Side-chain recognition between a helical minibinder and an AMIN-like domain

The target, an AMIN-like domain-containing (lipo)protein from Sporichthya: MPTTAARRRLAGLLTAVSLVAAGGLATEAVAAPAAPPSDTSPKVKTRNPSKIPRVVDARFGKHAQFDRVVFDLTGKASGYNVRYVSTLRQCGTGNKVTIPGKKFLSITLEPAQAHDNRGRDVYRGPGQNSTANPKLPTLRSMRMLCDFEGQVVFGLGLKRKAGFRVGTLSNPTRIYVDVAH

The starting binder: MIDYEKLTKEEKKEFLKQLKRVIKLLFKIAQLLNDDTKEGKEIKKAFKEMYKIYKEIKKAEEENQ

Modelled complex:
């Protein structure tokens, strides 16, 4: 399994490849940076894939006007529920989870699981016992809070209550969350 | 729990299904609340009580294997 440092380099490479792919000619190479998201309201998408997706990694990227976290999934995409919350909590105990940040997003991927059918961990990112600290302009930290009964939950610690957006990519299946600088 | 053990096999399955749903809902609600408010304290308490019941059932099932 790749180390945390290898995952950051991989996420950085993926981000760089996306920017470079726009840059074949001067006009195409000068693709305008994506605008930062401004909306802070909840983002919800319901999906019912025939096989439960597995969350296998989480990667970070700094962009010109936003920070991105990308969740790698197997198969088809899950649904999601992403919103600001007052308190991040670990689902085994209900106890508050403290991570670096001033404002907190809760990211629920559902249906999803971060383990195989034998209960073995398939998620290569920082799990429920560790906090990732990418220290990006807005995205300060992330922690997995839950992998319980078809939902996988992550908490993001942010510098401020930034606008955010959520999207889905395919080939391979990914769900991303962008938070404005 | 004593009353759970009196359920039929199908009733046990349905009880666990619904208990898991309640636990997931309480977790989502609890994240919207602070621990120092009356509502936050009560929702957290309800979550912990339902999760305790779930854990007791799973422990009893492991001991019967």
């Amino acid at each position: 399994m790749p180390t945390t440092a290898a995952r950051r380099r991989l996420a950085g490479l993926l981000t760089a490849v996306s920017l470079v792919a726009a840059g074949g000619l001067a006009t195409e190479a000068v693709a305008a940076p994506a605008a930062p998201p401004s909306d802070t309201s909840p983002k919800v998408k319901t999906r019912n894939p025939s096989k439960i997706p597995r969350v296998v990694d989480a990667r970070f990227g700094k962009h010109a006007q936003f920070d991105r976290v990308v969740f790698d999934l197997t198969g088809k995409a899950s649904g999601y529920n992403v919103r600001y919350v007052s308190t991040l909590r670990q689902c085994g105990t209900g106890n508050k989870v403290t991570i670096p940040g001033k404002k907190f997003l809760s990211i629920t991927l559902e249906p999803a699981q971060a383990h195989d059918n034998r209960g073995r961990d398939v998620y290569r990112g920082p799990g429920q016992n560790s906090t990732a600290n990418p220290k990006l302009p807005t995205l300060r930290s992330m922690r997995m809070l839950c992998d319980f009964e078809g939902q996988v939950v992550f908490g993001l610690g942010l510098k401020r209550k930034a606008g955010f957006r959520v999207g889905t990519l395919s080939n391979p299946t990914r769900i991303y969350v962008d938070v404005a600088h | 729990m004593i009353d759970y053990e009196k359920l039929t096999k199908e009733e046990k399955k349905e009880f666990l299904k619904q208990l898991k749903r309640v636990i997931k809902l309480l977790f989502k609600i609890a994240q919207l609340l602070n621990d120092d408010t009356k509502e936050g304290k009560e929702i957290k308490k309800a979550f912990k009580e339902m999760y305790k019941i779930y854990k007791e059932i799973k422990k009893a099932e492991e001991e019967n294997q």

The site combines strand residues of the target, including Arg83, Glu110, Phe148 and Val153, with a loop running from Val85 to Lys96 and the loop residue Glu149. The 65-residue binder meets it with two helices and their connecting loop. Mutations are always in the binder, and residues numbered above 65 always belong to the target. All structures and binding effects described here are computational predictions, not experimental measurements.

1. Lys20Ile/Phe27Tyr makes predicted binding much stronger than in the starting design. In the first helix, Ile20 still lies against target Glu149 but gives up the lysine's salt bridge. Tyr27 keeps the ring contacts with target Arg89, Cys91 and Val153 and adds a hydrogen bond to the Arg89 backbone. A hydroxyl that finds a partner without disturbing the packing plausibly helps, although neither mutation is tested alone. This mutant becomes the best design so far.

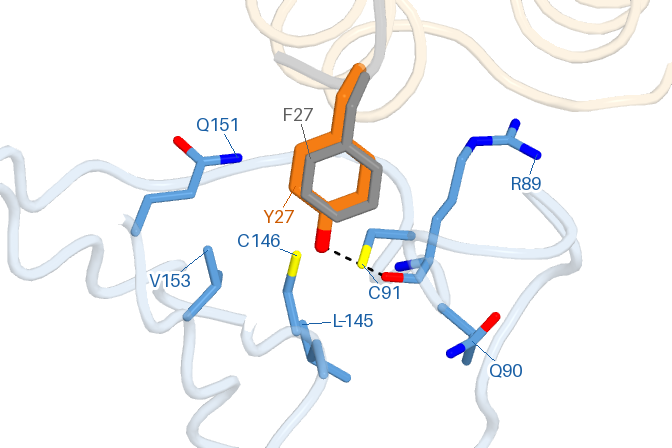
Phe27Tyr beside target Arg89, Cys91 and Val153, with the old side chain in gray, the new one in orange and target residues in blue. Dashes in these pictures mark polar contacts in a single prediction; only those that persist from model to model count as bonds in the text.

2. Gln18Asn/Tyr27Phe/Lys44Leu leaves predicted binding essentially unchanged. Position 18 has no steady contact with either side chain. Phe27 forfeits the hydrogen bond to target Arg89, and binder residues 33 and 34 lose hydrogen bonds too. In the second helix, Leu44 trades the lysine's contacts with target Asn95 for packing on Arg89 and Gly94, removing a positive charge near the arginine. Gains and losses may cancel, and the mutant is not kept.

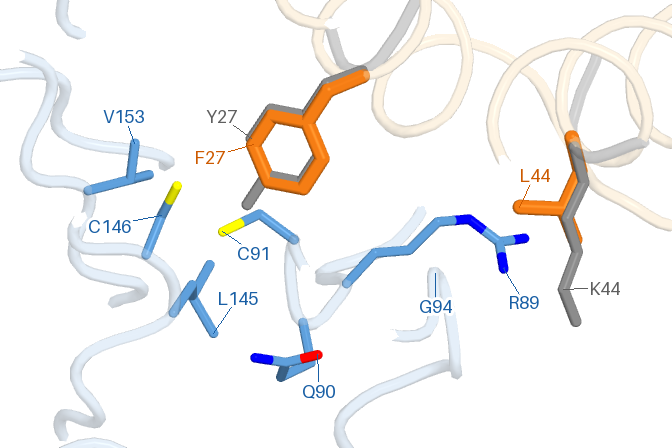
Tyr27Phe and Lys44Leu with target Arg89, Cys91, Gly94 and Val153.

3. With Leu33Glu/Asn34Phe/Tyr54Val, predicted affinity falls sharply. Before mutation, the Leu33 backbone hydrogen-bonds to target Thr87 and Arg89, Asn34 bonds to Thr87, and Tyr54 in the second helix touches Phe148 and Glu149. The mutant cannot be placed reliably on the target, so its contacts are unknown. Disturbing two separate patches at once may be the cause.

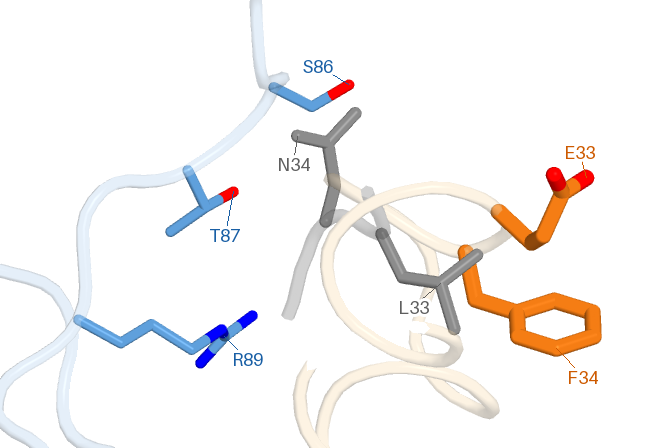
Leu33Glu and Asn34Phe, laid onto the earlier design's pose, near target Ser86, Thr87 and Arg89.

4. Lys28Met/Asn34Pro/Lys44Leu improves predicted binding. Lys28, in the first helix, only grazes target Asn81, whereas Met28 packs on Arg83. Pro34 exchanges a hydrogen bond with Thr87 for packing on Ser86 and may stiffen the binder's loop. Leu44 again settles on Arg89 and Gly94, and binder Asp35 gains a salt bridge with Lys96. Several hydrogen bonds disappear, but nonpolar side chains may suit the vicinity of these arginines better than like-charged lysines do. All three mutations are carried forward in the new best design so far.

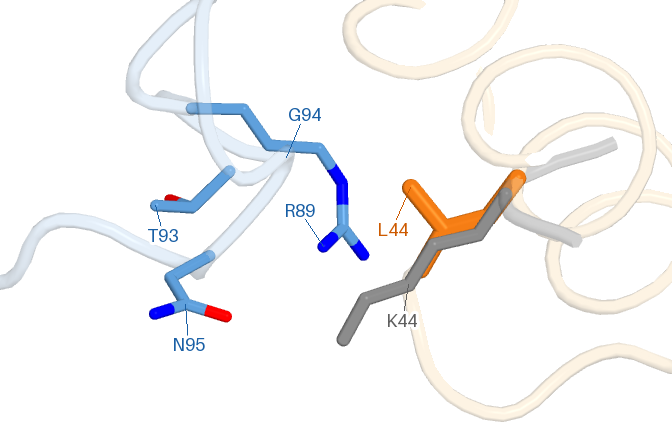
Lys44Leu with target Arg89, Thr93, Gly94 and Asn95.

5. Predicted binding is about the same after Phe15Tyr/Gln31Met/Ala46Lys. Positions 15 and 46 stay clear of the target. At the end of the first helix, Met31 loses the glutamine's hydrogen bond to target Arg89 but adds Leu88 to its packing partners. Its backbone remains paired with Ser86 and Thr87, which suggests that the side-chain amide is replaceable. The mutant is set aside.

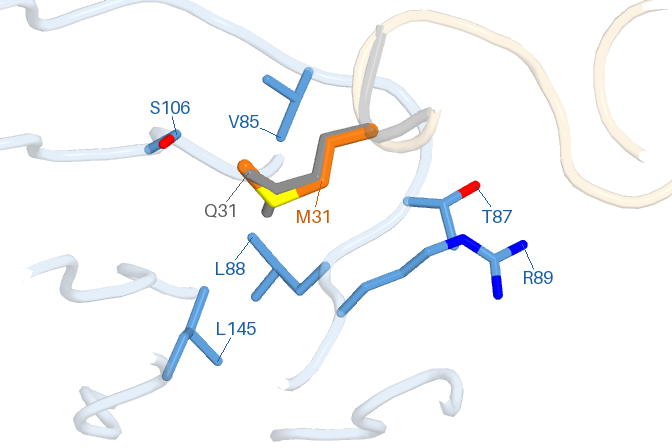
Gln31Met among target Val85, Thr87, Leu88 and Arg89.

6. Leu33Val/Tyr51Gln/Tyr54Phe has little effect on computed binding. Val33 loses the backbone bond to target Thr87. In the second helix, Gln51 stays on Phe148 and replaces contact with Gly92 by a hydrogen bond to the Cys91 backbone. Phe54 still packs on Phe148 and Glu149, without the tyrosine's hydrogen bond. Continued coverage of Phe148 may explain the tolerance. The best design so far stands.

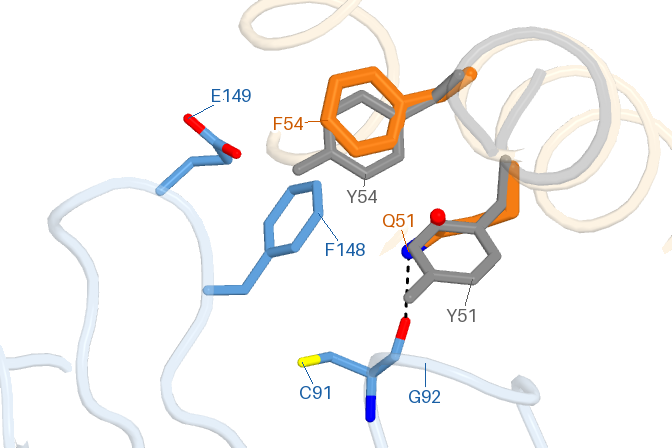
Tyr51Gln and Tyr54Phe with target Cys91, Gly92, Phe148 and Glu149.

7. Ala30Lys/Gln31Asn/Leu32Met is computed to be strongly unfavorable. These mutations close the first helix, where Lys30 now sets a positive charge against target Arg89. The shorter Asn31 keeps its backbone pairing but no longer reaches Arg89. Met32 packs on Arg83 and loses the backbone bond to Ser86, while binder Met28 leaves Arg83. Repulsion and a poorer fit along the target loop could both contribute.

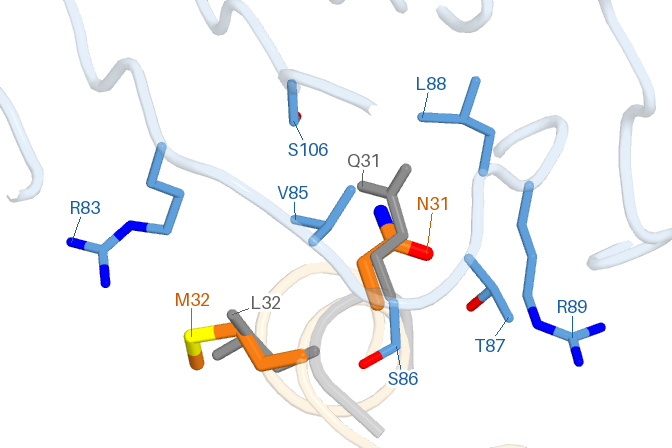
Gln31Asn and Leu32Met with target Arg83, Val85, Ser86, Thr87 and Arg89.

8. Computed binding goes down with Leu33Gly/Pro34Leu. Both loop positions lose steady contact: the backbone bond from residue 33 to target Thr87 disappears, as does the proline's packing on Ser86. Adding glycine while removing proline probably makes the loop more flexible and costlier to hold in place.

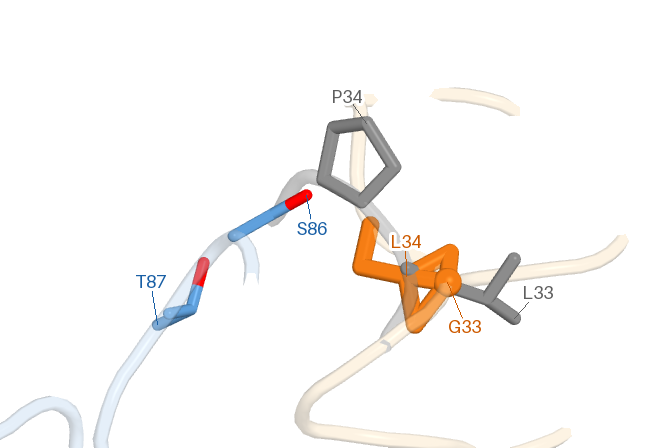
Leu33Gly and Pro34Leu beside target Ser86 and Thr87.

9. Ile23Val/Tyr54Lys weakens predicted binding. The smaller Val23, in the first helix, still touches target Phe148. So does Lys54, which also forms a salt bridge with Glu149, but binder Lys24 loses its contact with Phe148. The likely cost is thinner packing around the target's aromatic ring, which an added charge pair does not repay.

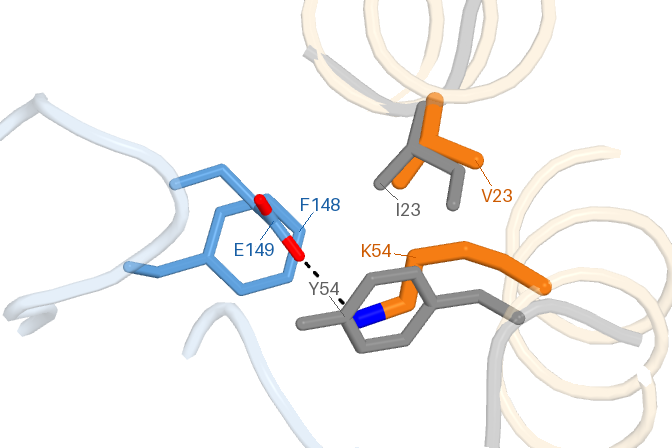
Tyr54Lys and Ile23Val around target Phe148 and Glu149.

10. For Phe15Tyr/Gln31Met/Leu32Val, predicted binding is roughly unchanged. Tyr15 makes no steady contact, and Met31 behaves as in mutant 5. Val32 preserves the backbone bond to target Ser86 that Met32 lost, so a compact aliphatic residue appears to fit here. These mutations are not retained.

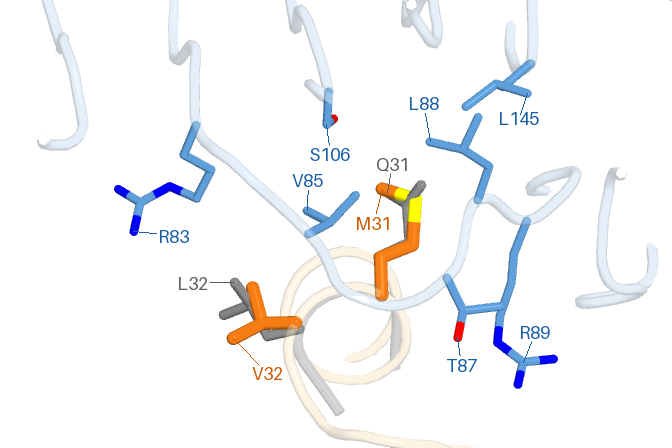
Gln31Met and Leu32Val with target Arg83, Val85, Thr87, Leu88 and Arg89.

11. Lys24Arg/Leu44Val reduces predicted affinity. In the first helix, Arg24 retains the salt bridge to target Glu110, the bond to the Glu149 backbone and the contact with Gln151, but stops packing on Phe148 and Glu149. Val44 touches Arg89 but not Gly94. Both substitutions conserve chemical class, so the loss probably comes from shape.

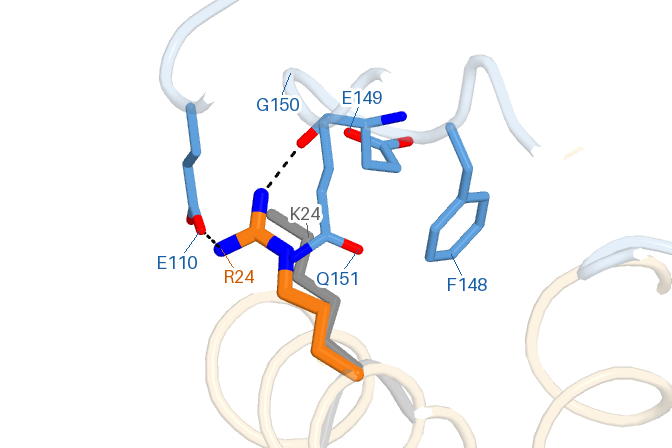
Lys24Arg with target Glu110, Phe148, Glu149 and Gln151.

12. Predicted binding is far weaker for Leu32Phe/Tyr51Asp/Tyr54Ser. Phe32 packs on target Arg83 and Val85 but, like Met32, loses the backbone bond to Ser86. Asp51 hardly reaches Gly92 and Phe148, and Ser54 has no steady contact. Short polar residues in place of both tyrosines strip much of the cover from Phe148, a plausible addition to any penalty at position 32.

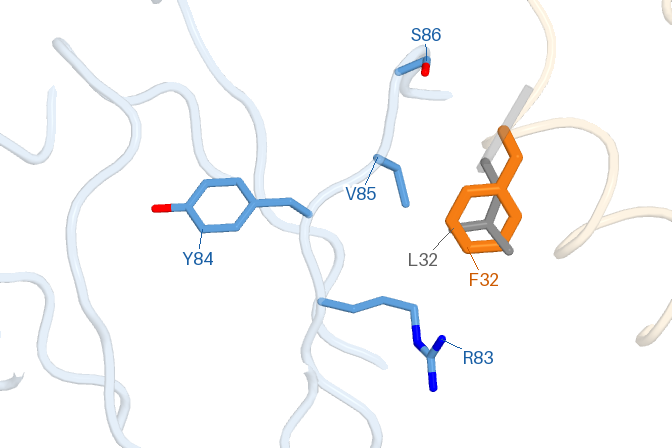
Leu32Phe with target Arg83, Tyr84, Val85 and Ser86.

13. Phe47Thr/Lys48Thr lowers computed binding. In the second helix, Phe47 rests on target Cys91 and Gly94, where the absence of a glycine side chain lets a ring approach the backbone closely. Thr47 makes no steady contact. Position 48 is marginal before and after, so the lost bulk at 47 is the likelier cause.

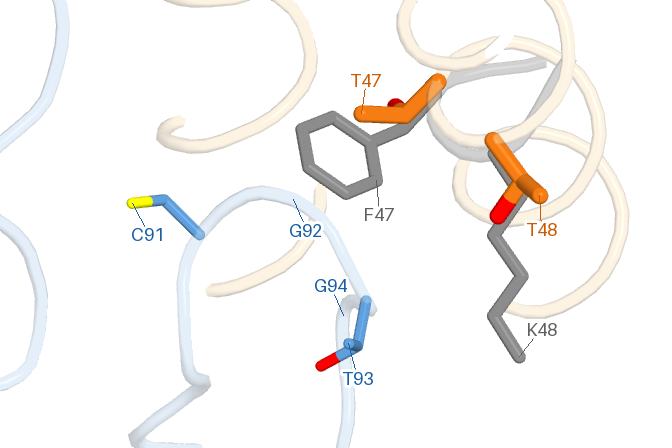
Phe47Thr and Lys48Thr along target Cys91, Gly92, Thr93 and Gly94.

14. Met28Leu/Leu44Ile/Phe47Leu leaves predicted affinity about level. Leu28 only brushes target Arg83, Ile44 keeps Arg89 but loses Gly94, and Leu47 grazes Gly92 and Gly94. Meanwhile, binder Ala30 and Gln31 regain hydrogen bonds to Arg89 and Ser106, respectively, which may offset the lighter packing. Leucine may also preserve enough nonpolar bulk at 47, where threonine does not. The best design so far is retained.

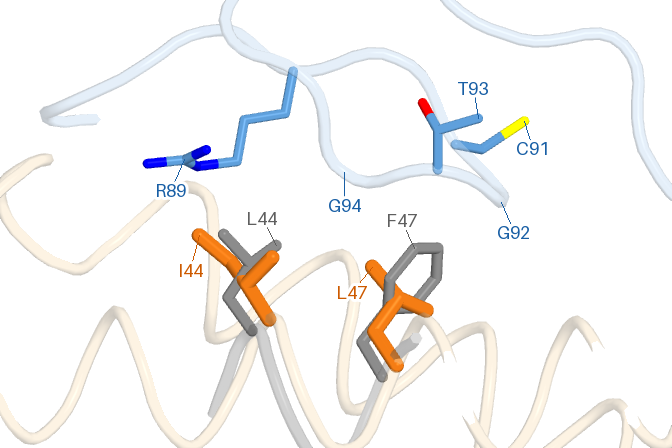
Leu44Ile and Phe47Leu with target Arg89, Cys91, Gly92 and Gly94.

15. Leu33Phe/Leu44Phe/Lys58Ala is computed to be unfavorable. Phe33 and Phe44 keep the same target partners as the leucines, so their contacts offer no explanation. Ala58, in the second helix, gives up a salt bridge with target Glu149, and binder Lys24 slips off Phe148. The bridge also vanishes in mutant 6 without evident cost, so it may not account for the decline alone.

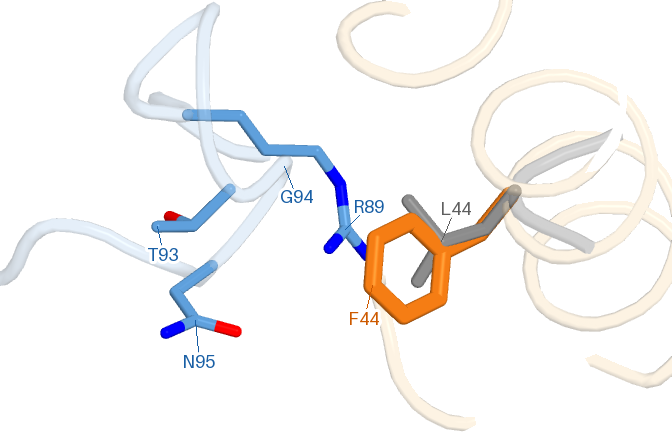
Leu44Phe with target Arg89, Thr93, Gly94 and Asn95.

16. With Ala30Trp/Leu32Gln, computed binding goes down steeply. Trp30 packs on target Arg89, which the alanine scarcely touches. Gln32 lies on Arg83 and loses the backbone bond to Ser86, while binder Gln31 loses its pairing with Thr87 and Met28 leaves Arg83. As in mutant 7, a larger residue at 30 and a longer one at 32 seem to pry the helix end from the target loop, although their effects cannot be separated.

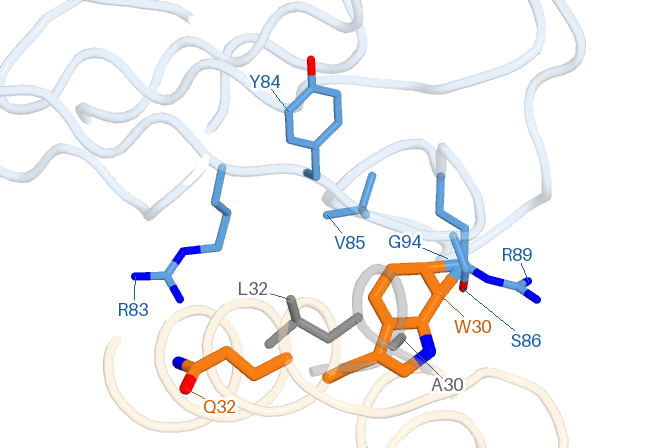
Leu32Gln and Ala30Trp with target Arg83, Val85, Ser86 and Arg89.

The best design overall is mutant 4, which carries Lys20Ile/Phe27Tyr/Lys28Met/Asn34Pro/Lys44Leu. Its interface is modelled with confidence, and its predicted binding is much stronger than that of the starting design.

Its sequence: MIDYEKLTKEEKKEFLKQLIRVIKLLYMIAQLLPDDTKEGKEILKAFKEMYKIYKEIKKAEEENQ

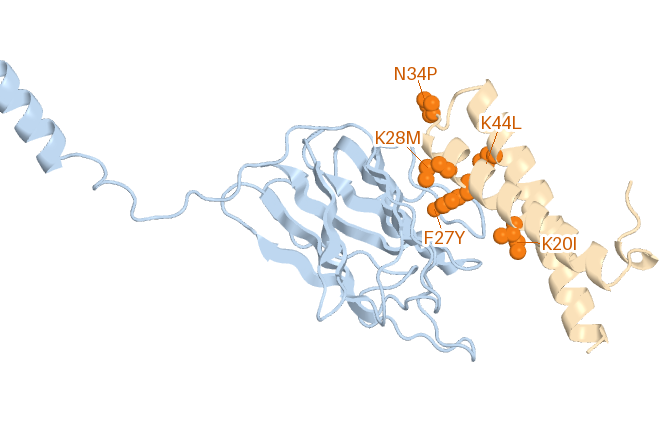
The final complex, with the target in pale blue, the binder in pale orange and side chains that differ from the start as orange spheres.

The predictions favor a binder whose backbone follows the target loop, with residues 31 and 32 hydrogen-bonded to Ser86 and Thr87. Glutamine or methionine suits position 31, and leucine or valine suits 32, with small Ala30 before them and Pro34 after. Every mutant that loses the bond from residue 32 to Ser86 has much weaker predicted binding. Around target Arg89, Cys91 and Gly94, the favored binder residues are Tyr27, leucine or isoleucine at 44, and a sizable nonpolar residue at 47, with uncharged Met28 beside Arg83.

At target Phe148 and Glu149, the predictions favor close packing from binder Ile20, Ile23 and Lys24, the last also pairing with Glu110. They also favor tyrosine or glutamine at 51 and an aromatic ring at 54, with Lys58 alongside. Because the mutations come in groups, these preferences are inferences. The changes to avoid are bulk or positive charge at 30, long or aromatic side chains at 32, a more flexible connecting loop, and short polar residues at 47, 51 or 54.